Substitutions in a minibinder against a TIGR02444 family protein

The target is a TIGR02444 family protein from Psychrosphaera.

Target sequence: MTNLIEPAELWHFSITSYQQDELQNELLSWQNSYDGNVNMALFCLYCDDLSIQISDTELDLLHNQISVFSRKFTQTIRVSRETFKQQKAQIHKYEDIRHHLLEAELLFEQQEQSLLCDMMNRDAAEYQSNIAAPHNWARYQSLLKRSSES

Starting binder sequence: MEEFREASKTMSNEELAVYIVEEMKKAGLSGFEMVDVMLKAADELGVSEDKLFDALDDYVDGRELRIIYLLFLDRKSNRR

Predicted starting complex, target first:
Amino acid sequence: MTNLIEPAELWHFSITSYQQDELQNELLSWQNSYDGNVNMALFCLYCDDLSIQISDTELDLLHNQISVFSRKFTQTIRVSRETFKQQKAQIHKYEDIRHHLLEAELLFEQQEQSLLCDMMNRDAAEYQSNIAAPHNWARYQSLLKRSSES
Amino acid sequence: MEEFREASKTMSNEELAVYIVEEMKKAGLSGFEMVDVMLKAADELGVSEDKLFDALDDYVDGRELRIIYLLFLDRKSNRR
């Protein structure tokens, strides 16, 4: 079946979302307070905007897949960039290296969104269109809280 | 911008980048507002983008820096 959401559409939605102070603050809080994945949050929010409901089974599968990739690559490079900053005075090419680390981090963010879109296309039966109040973002947060409390 | 233009007469590019970032933080600008100021500084005063982000890295955490950088790139592409 064809993709329900193209990666470029999700990326554009993400930029638009970051331009909104309230939403940007919510996403940063998600990241800072829960070590949450903002791309998963953005995916849920975009599906909510499109009136698409993600099944609970699919939410869990998406979470697990994105968490593995993010921990291996995206979070690792971000930690490396932060640690690298502590050595700034000793690094001759600091600005060049920081620039490339930041660019690589953004590319991994884009790859996370592509992974989510690919899984959506693969698992199309788990998505229902024309659902007026899917609440994917709220449901995802609730699933994580229940899991961590168990 | 008039304050930064006057400062540019006596500051190096790196000093000016630090000054601009400090003034933005004192003013309590949001990430989006900071992007607007940084673009104008680069375009109008020739302040290095790399030096601006190097200075900003001292005042925001890495998660926020990434968002600001993304918005900066997007805004830069749309202004041209």
């Amino acid at each position: 079946m064809t993709n329900l959401i193209e990666p470029a559409e999700l990326w554009h939605f993400s930029i638009t979302s970051y331009q909104q102070d309230e939403l940007q603050n919510e996403l940063l809080s998600w990241q800072n307070s829960y070590d949450g994945n903002v791309n998963m949050a953005l995916f849920c929010l975009y599906c909510d905007d499109l009136s698409i409901q993600i099944s609970d089974t699919e939410l869990d599968l998406l979470h697990n897949q994105i968490s593995v990739f993010s921990r291996k690559f995206t979070q690792t490079i971000r930690v490396s960039r932060e640690t690298f900053k502590q050595q700034k005075a000793q690094i001759h090419k600091y600005e060049d290296i920081r620039h490339h680390l930041l660019e690589a981090e953004l590319l991994f963010e884009q790859q996370e969104q592509s992974l989510l879109c690919d899984m959506m296309n693969r698992d199309a039966a788990e998505y229902q269109s024309n659902i007026a109040a899917p609440h994917n973002w709220a449901r995802y947060q609730s699933l994580l809280k229940r899991s961590s409390e168990s | 911008m008039e304050e930064f233009r006057e400062a540019s007469k006596t500051m190096s590019n790196e000093e000016l980048a630090v000054y601009i970032v400090e003034e933005m933080k004192k003013a309590g600008l949001s990430g989006f507002e900071m992007v607007d100021v940084m673009l104008k500084a680069a375009d109008e005063l020739g302040v290095s983008e790399d030096k601006l982000f190097d200075a900003l890295d001292d005042y925001v955490d890495g998660r926020e820096l990434r968002i600001i950088y993304l918005l900066f790139l997007d805004r830069k592409s749309n202004r041209r």

Every structure and effect described here is a computed prediction, with no binding measurements behind it.

How does the binder mutant D57K/D58P/L65A compare with its parent sequence, the best design so far? It is far inferior by the score and cannot be placed reliably on the target. Lysine replaces an aspartate that forms a salt bridge with target Lys85, which probably turns attraction into repulsion. Binder residues 58 and 65 make little contact, but proline could disrupt helix 4.

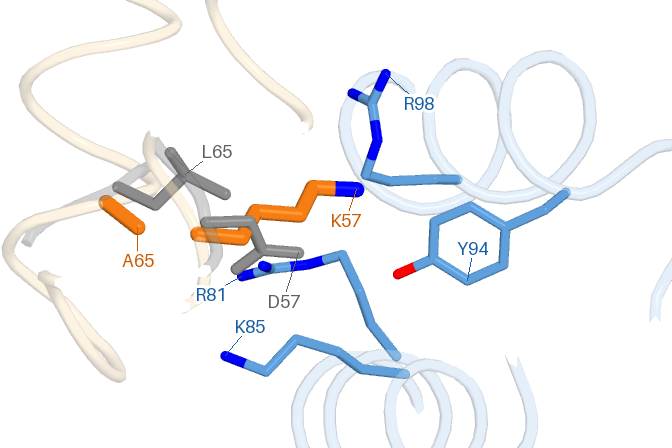
D57K and L65A, overlaid on the parent's pose near target Arg81 and Lys85, with old side chains gray, new ones orange and target residues blue. Each close-up shows one of several predicted models, with close polar atoms joined by dashes; the discussion ignores those that don't recur across predictions.

What does G62R/R63L/R66N/I67L do? It is predicted to diminish binding sharply, and no dependable pose emerges. In the parent sequence, binder Arg66 forms salt bridges with target Glu105 and Glu109, which short, neutral asparagine cannot reproduce. G62R also adds positive charge near target Arg81. Either could hurt, though neither is separated from the other substitutions.

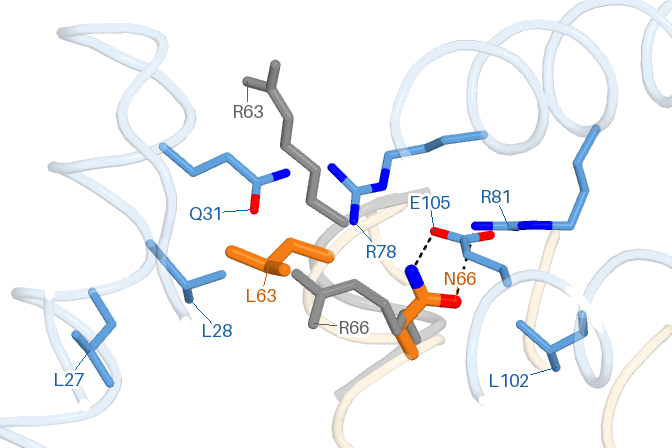
R66N and R63L, with target Gln31, Arg78 and Glu105.

How does K51N/D57K/I67Q fare? This mutant is much inferior by the score, with an uncertain placement. It removes the charge pairs of binder Lys51 with target Glu95 and binder Asp57 with target Lys85. It also puts a polar amide where Ile67 rests against target Tyr18, Gln24 and Leu28, plausibly weakening a largely hydrophobic contact.

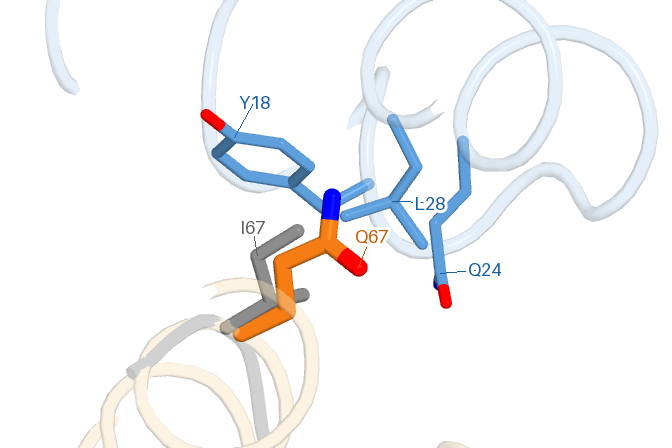
I67Q, overlaid on the parent's pose beside target Tyr18, Gln24 and Leu28.

What follows from R63K/R66P/Y69K? Predicted binding diminishes, and the pose is unreliable. Lysine preserves the charge at binder position 63, but proline removes the Arg66 salt bridges and may bend helix 5. Y69K takes away the ring lying against target Leu102, Glu103 and Leu106.

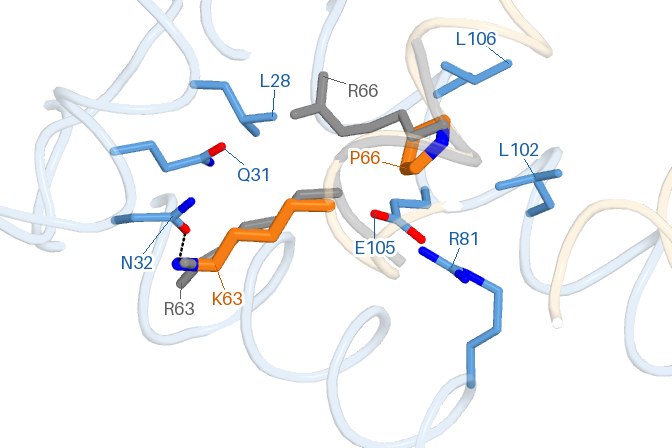
R66P and R63K, with target Gln31, Asn32 and Glu105.

What is the effect of R66H/I67W/Y69R? The score puts it far below the parent sequence, and its position on the target is unresolved. Histidine is shorter than binder Arg66 and mostly neutral, so it probably pairs poorly with the target's glutamates. Tryptophan may crowd the space Ile67 fills, while Y69R brings a charge next to the target's leucines.

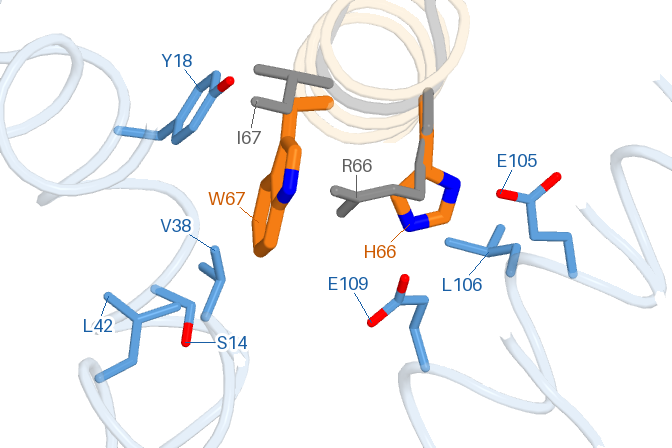
R66H and I67W, with target Tyr18, Glu105 and Glu109.

Does S30K/F32T/I67M change the prediction? It is about level by the score, and the parent sequence is kept. Binder Lys30 leans on target Asp21, which serine only brushes, and Thr32 meets target Gln19 as phenylalanine does. Met67 retains isoleucine's contacts with target Tyr18, Gln24 and Leu28, suggesting that this flexible hydrophobic chain fits the same space.

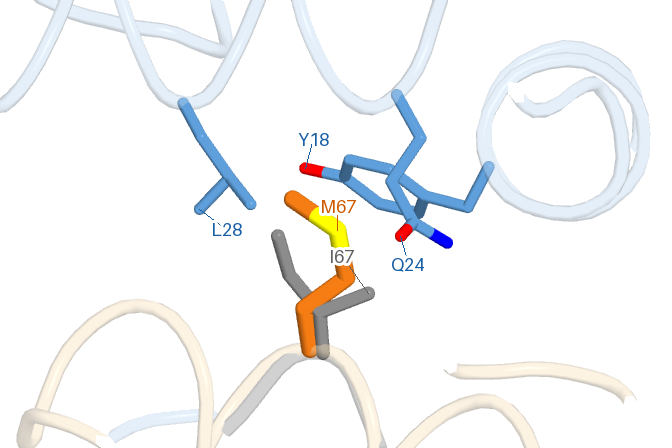
I67M, with target Tyr18, Gln24 and Leu28.

Where does D54N/R63E/L70R stand? It is inferior by the score. Binder Asn54 trades the salt bridge with target Lys88 for a hydrogen bond to Glu95. Binder Glu63 hydrogen-bonds to target Gln31 but gives up arginine's links to Asn32 and Asp35. Binder Arg70 keeps leucine's contacts with target Trp11, Ile15 and Tyr18, adding a hydrogen bond to Tyr18 and a salt bridge with Glu109. Placing a charge in that hydrophobic patch may cost more than these bonds return.

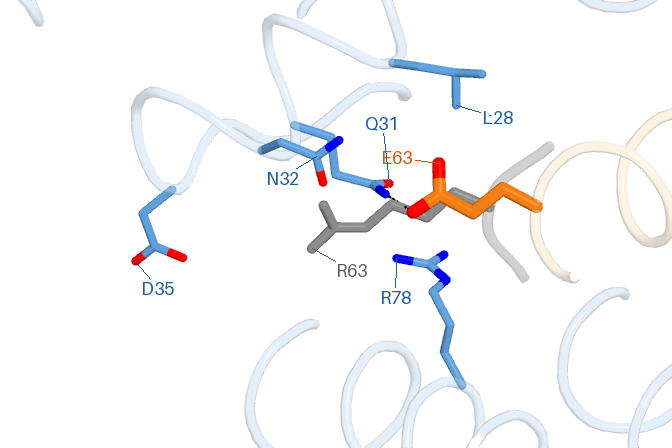
R63E, with target Gln31, Asn32 and Asp35.

What happens with L65D/Y69G/L70Y? A large drop in binding is predicted, with no trustworthy pose. Glycine removes the binder's ring from target Leu102 and Leu106 and tends to loosen helices. Tyrosine may be too bulky for the place Leu70 occupies, and L65D puts a charge in place of a hydrophobic side chain.

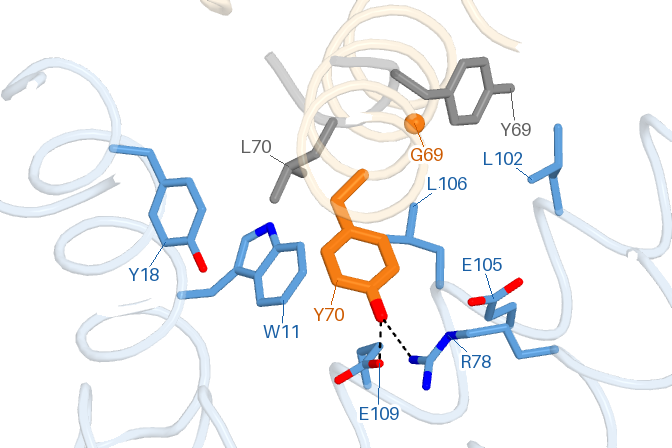
L70Y and Y69G, with target Trp11, Tyr18, Leu102 and Leu106.

How does F53Y/D54E/R63A/Y69F rank? The mutant is inferior to the parent sequence by the score. Binder residue 53 still only grazes target Arg98, and Glu54 keeps the salt bridge with target Lys88. Binder Ala63 gives up arginine's polar contacts, while Asp61 gains a hydrogen bond to target Asn32. Binder Phe69 reaches target His99 but loses the hydrogen bond to Glu103 and the contact with Leu106. These shifts single out no cause.

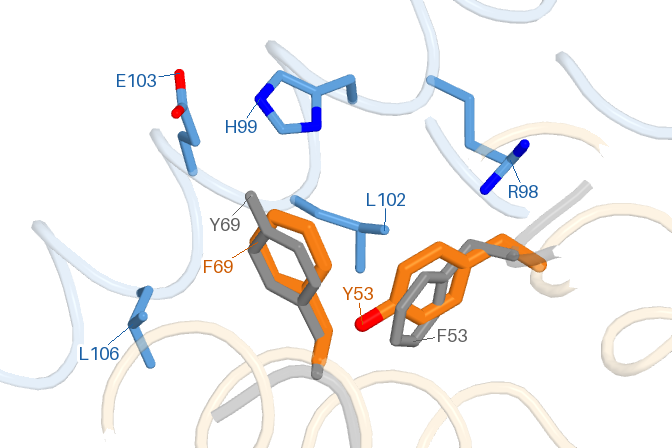
Y69F and F53Y, with target Arg98, His99, Leu102 and Glu103.

What comes of D50E/R63Q/L65T/Y69A? It is predicted to diminish binding greatly, leaving the pose in doubt. Alanine is probably too small to cover the target leucines beneath binder Tyr69. D50E lengthens an acidic side chain already close to target Glu95 and Asp96, and the effects of R63Q and L65T cannot be disentangled from these.

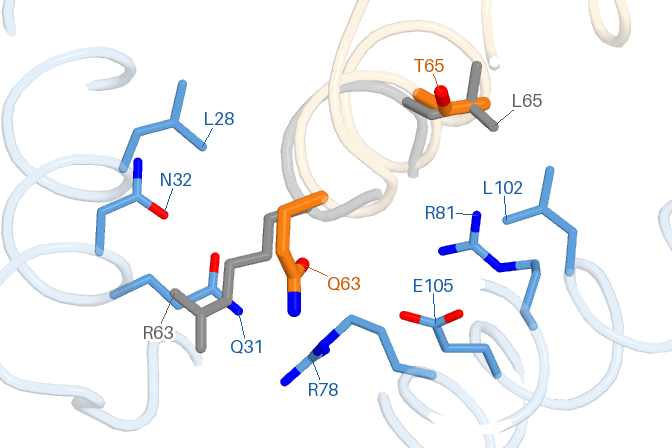
R63Q and L65T, overlaid on the parent's pose near target Gln31, Asn32 and Arg81.

How does G31S/Y69F/L73N/D74H perform? It is superior by the score and becomes the parent sequence. Binder Ser31 hydrogen-bonds to target Gln24, where glycine has no lasting contact. Binder Phe69 lies against target His99, Leu102, Glu103 and Leu106, so tyrosine's hydrogen bond appears dispensable. Binder His74 meets target Ile15 without aspartate's negative charge, Asn73 makes no stable contact, and Phe32 eases away from target Gln19. Y69F also occurs in an inferior mutant, so the credit belongs to the combination.

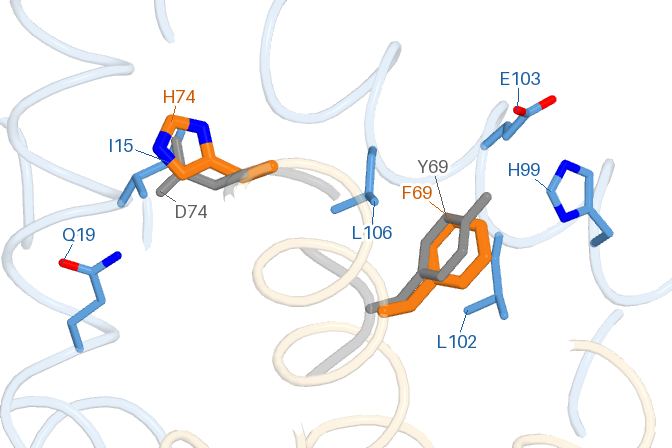
Y69F and D74H, with target Ile15, His99, Leu102 and Leu106.

What does F53Y/D54E/D61L/L71A do to this parent sequence? Predicted binding falls steeply, and the binder has no reliable placement. Alanine shrinks the side chain that binder Leu71 sets against target Tyr18, and D61L makes a polar loop residue hydrophobic. F53Y and D54E are compatible with a defined pose in an earlier mutant, which casts some suspicion on the other pair.

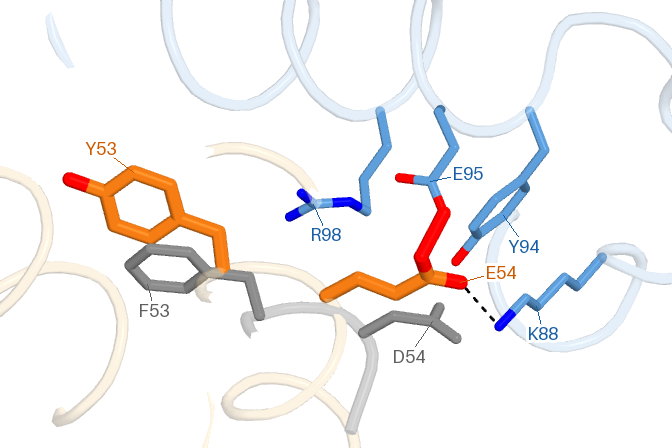
D54E and F53Y, with target Lys88, Glu95 and Arg98.

What is predicted for F32T/D50Y/D54V/F69V? Binding is expected to diminish. Binder Thr32 contacts target Gln19, and Tyr50 gains a hydrogen bond to target His99 while losing the backbone bond to Arg98. Binder Val54 touches target Tyr94 and Glu95 but forfeits aspartate's salt bridges with Lys88 and Arg98, although binder Asp57 now pairs with Arg98. Of the ring's former partners, binder Val69 keeps only target Leu102. Lost charge pairing and reduced coverage plausibly outweigh the gains.

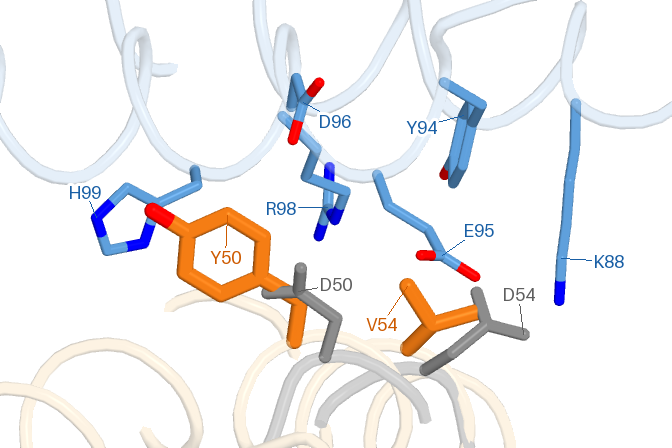
D50Y and D54V, with target Lys88, Glu95, Arg98 and His99.

Where does F53W/D61E/I67L land? By the score, it is inferior by a wide margin. Binder Trp53 still only skims target Arg98, and Glu61 finds no steady partner. Binder Leu67 keeps target Tyr18 and Gln24 but loses Leu28, hinting that shape matters as well as hydrophobicity. Elsewhere, binder Asp50, Lys51 and Glu64 lose contacts while Phe32 and Asp57 gain some. The contacts do not fully explain so large a drop.

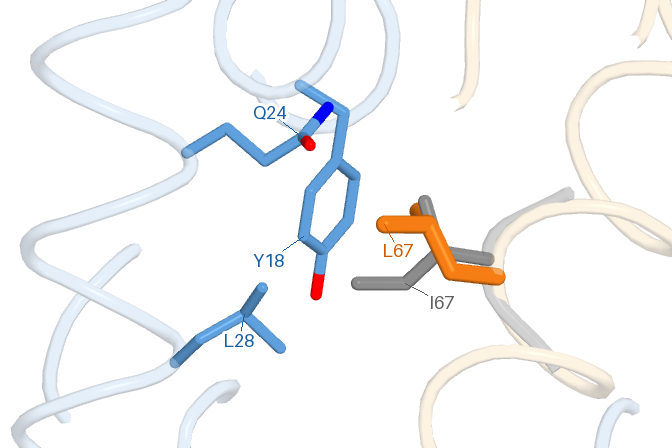
I67L, with target Tyr18, Gln24 and Leu28.

How does D50R/D61Q/G62Y/F69D compare? It is predicted to diminish binding severely, and no clear pose is found. Binder Arg50 could complement target Glu95 and Asp96, but would also sit near Arg98. F69D replaces a ring with an acid beside target Glu103 and the leucines, a likely mismatch. G62Y adds bulk where the binder's backbone hydrogen-bonds to target Arg81.

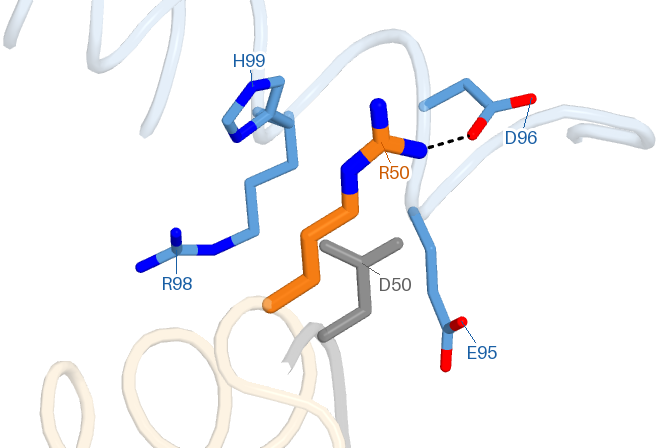
D50R, with target Glu95, Asp96, Arg98 and His99.

What results from D54S/L65K/L70I? The mutant is far inferior by the score, with an unsettled pose. Serine cannot form the salt bridges of binder Asp54, and L65K introduces positive charge near target Arg81. Isoleucine branches closer to the backbone than binder Leu70 and may fit less well against target Trp11, Ile15, Tyr18 and Leu106.

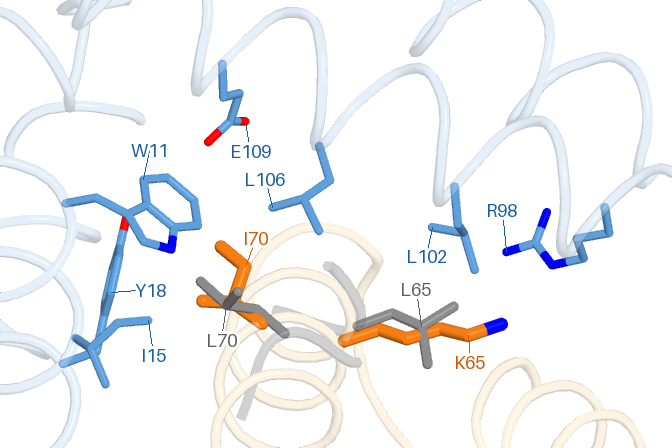
L70I and L65K, with target Trp11, Ile15, Tyr18 and Leu102.

And D54N/D58N/L65A/L71R? Here predicted binding is much diminished, and the placement cannot be trusted. The asparagines remove binder acids facing target Lys85, Lys88 and Arg98, probably weakening the electrostatic match. L65A trims a marginal contact, and L71R puts a charge where leucine rests on target Tyr18.

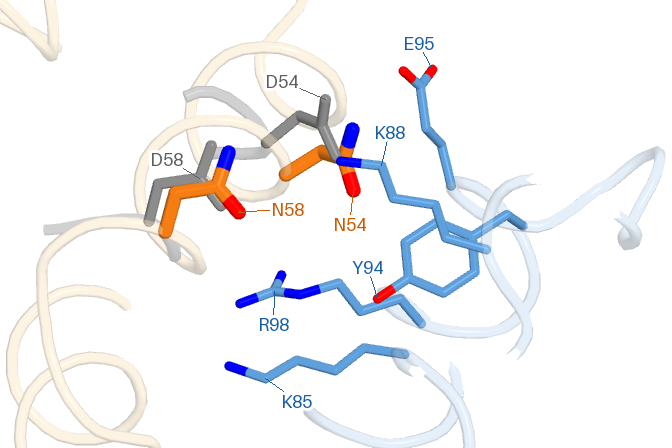
D54N and D58N, with target Lys85, Lys88 and Arg98.

What does the score make of D54H/E64K/I67T? It finds the mutant greatly inferior, and the pose is indeterminate. Histidine removes the negative charge at binder position 54, while E64K reverses a charge beside target Leu28. Threonine is smaller and more polar than binder Ile67, so it probably covers target Tyr18 and Leu28 less well.

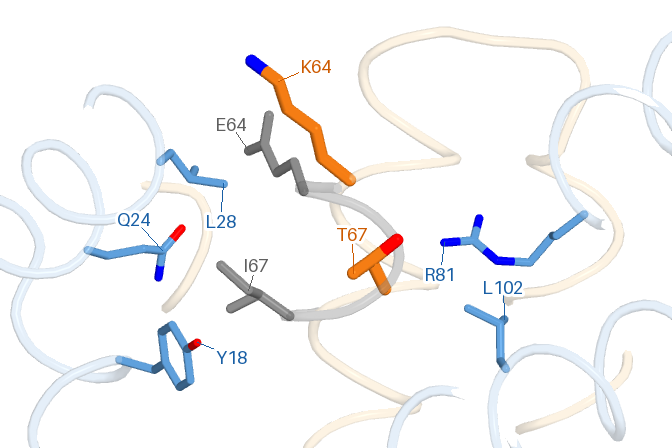
I67T and E64K, overlaid on the parent's pose beside target Tyr18, Gln24 and Leu28.

What effect does F32L/R63G/E64Q have? It is predicted to boost binding and is carried forward. Binder Leu32 restores contact with target Gln19, while Gln64 sits more loosely against target Leu28 than glutamate does. Binder Gly63 sheds arginine's bonds to target Gln31, Asn32 and Asp35, along with its closeness to the like-charged Arg78. Binder Asp61 now hydrogen-bonds to target Asn32, and Arg66 reaches target Leu102, though it also nears Arg81. The Arg63 contacts thus appear expendable, but other replacements there occur in inferior mutants, and no single substitution can be credited.

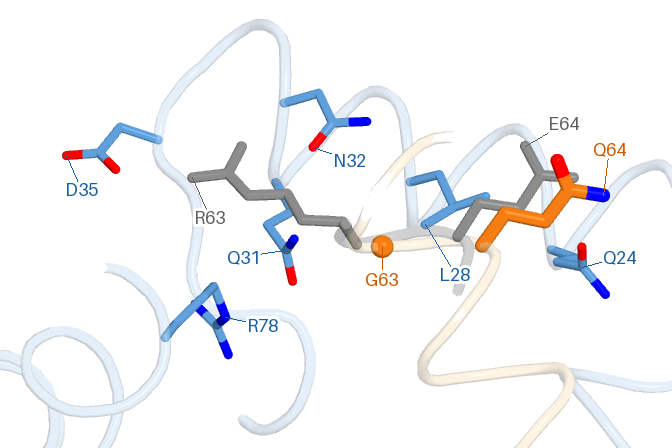
R63G and E64Q, with target Leu28, Gln31, Asn32 and Arg78.

This mutant is the best design overall, far superior to the start by the score and with a confidently predicted interface. It carries G31S/F32L/R63G/E64Q/Y69F/L73N/D74H.

Final binder sequence: MEEFREASKTMSNEELAVYIVEEMKKAGLSSLEMVDVMLKAADELGVSEDKLFDALDDYVDGGQLRIIFLLFNHRKSNRR

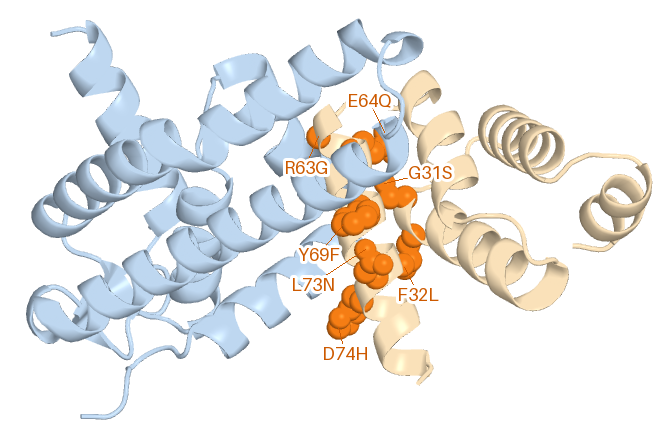
The final complex, with the target pale blue, the binder pale orange and side chains that differ from the start as orange spheres.

The predictions favor a binder whose helix 5 covers the target's hydrophobic surface: isoleucine or perhaps methionine at 67 against target Tyr18 and Leu28, an aromatic ring at 69 over Leu102 and Leu106, leucine at 70 against Trp11, Ile15 and Tyr18, and leucine at 71 against Tyr18. They also favor matched charges, with binder Arg66 facing target Glu105 and Glu109, Lys51 facing Glu95, Asp54 facing Lys88 and Arg98, and Asp57 facing Lys85. Around this core, the best design has binder Ser31 and Asp61 as hydrogen-bond partners, Leu32 and His74 as small contacts, and glycine at 62 and 63.

The predictions argue against helix prolines, removing or reversing the paired charges, small or charged residues at binder position 69, and polar or reshaped side chains at most of the hydrophobic contacts. Because every mutant combines several substitutions, these preferences are inferred from patterns across the series.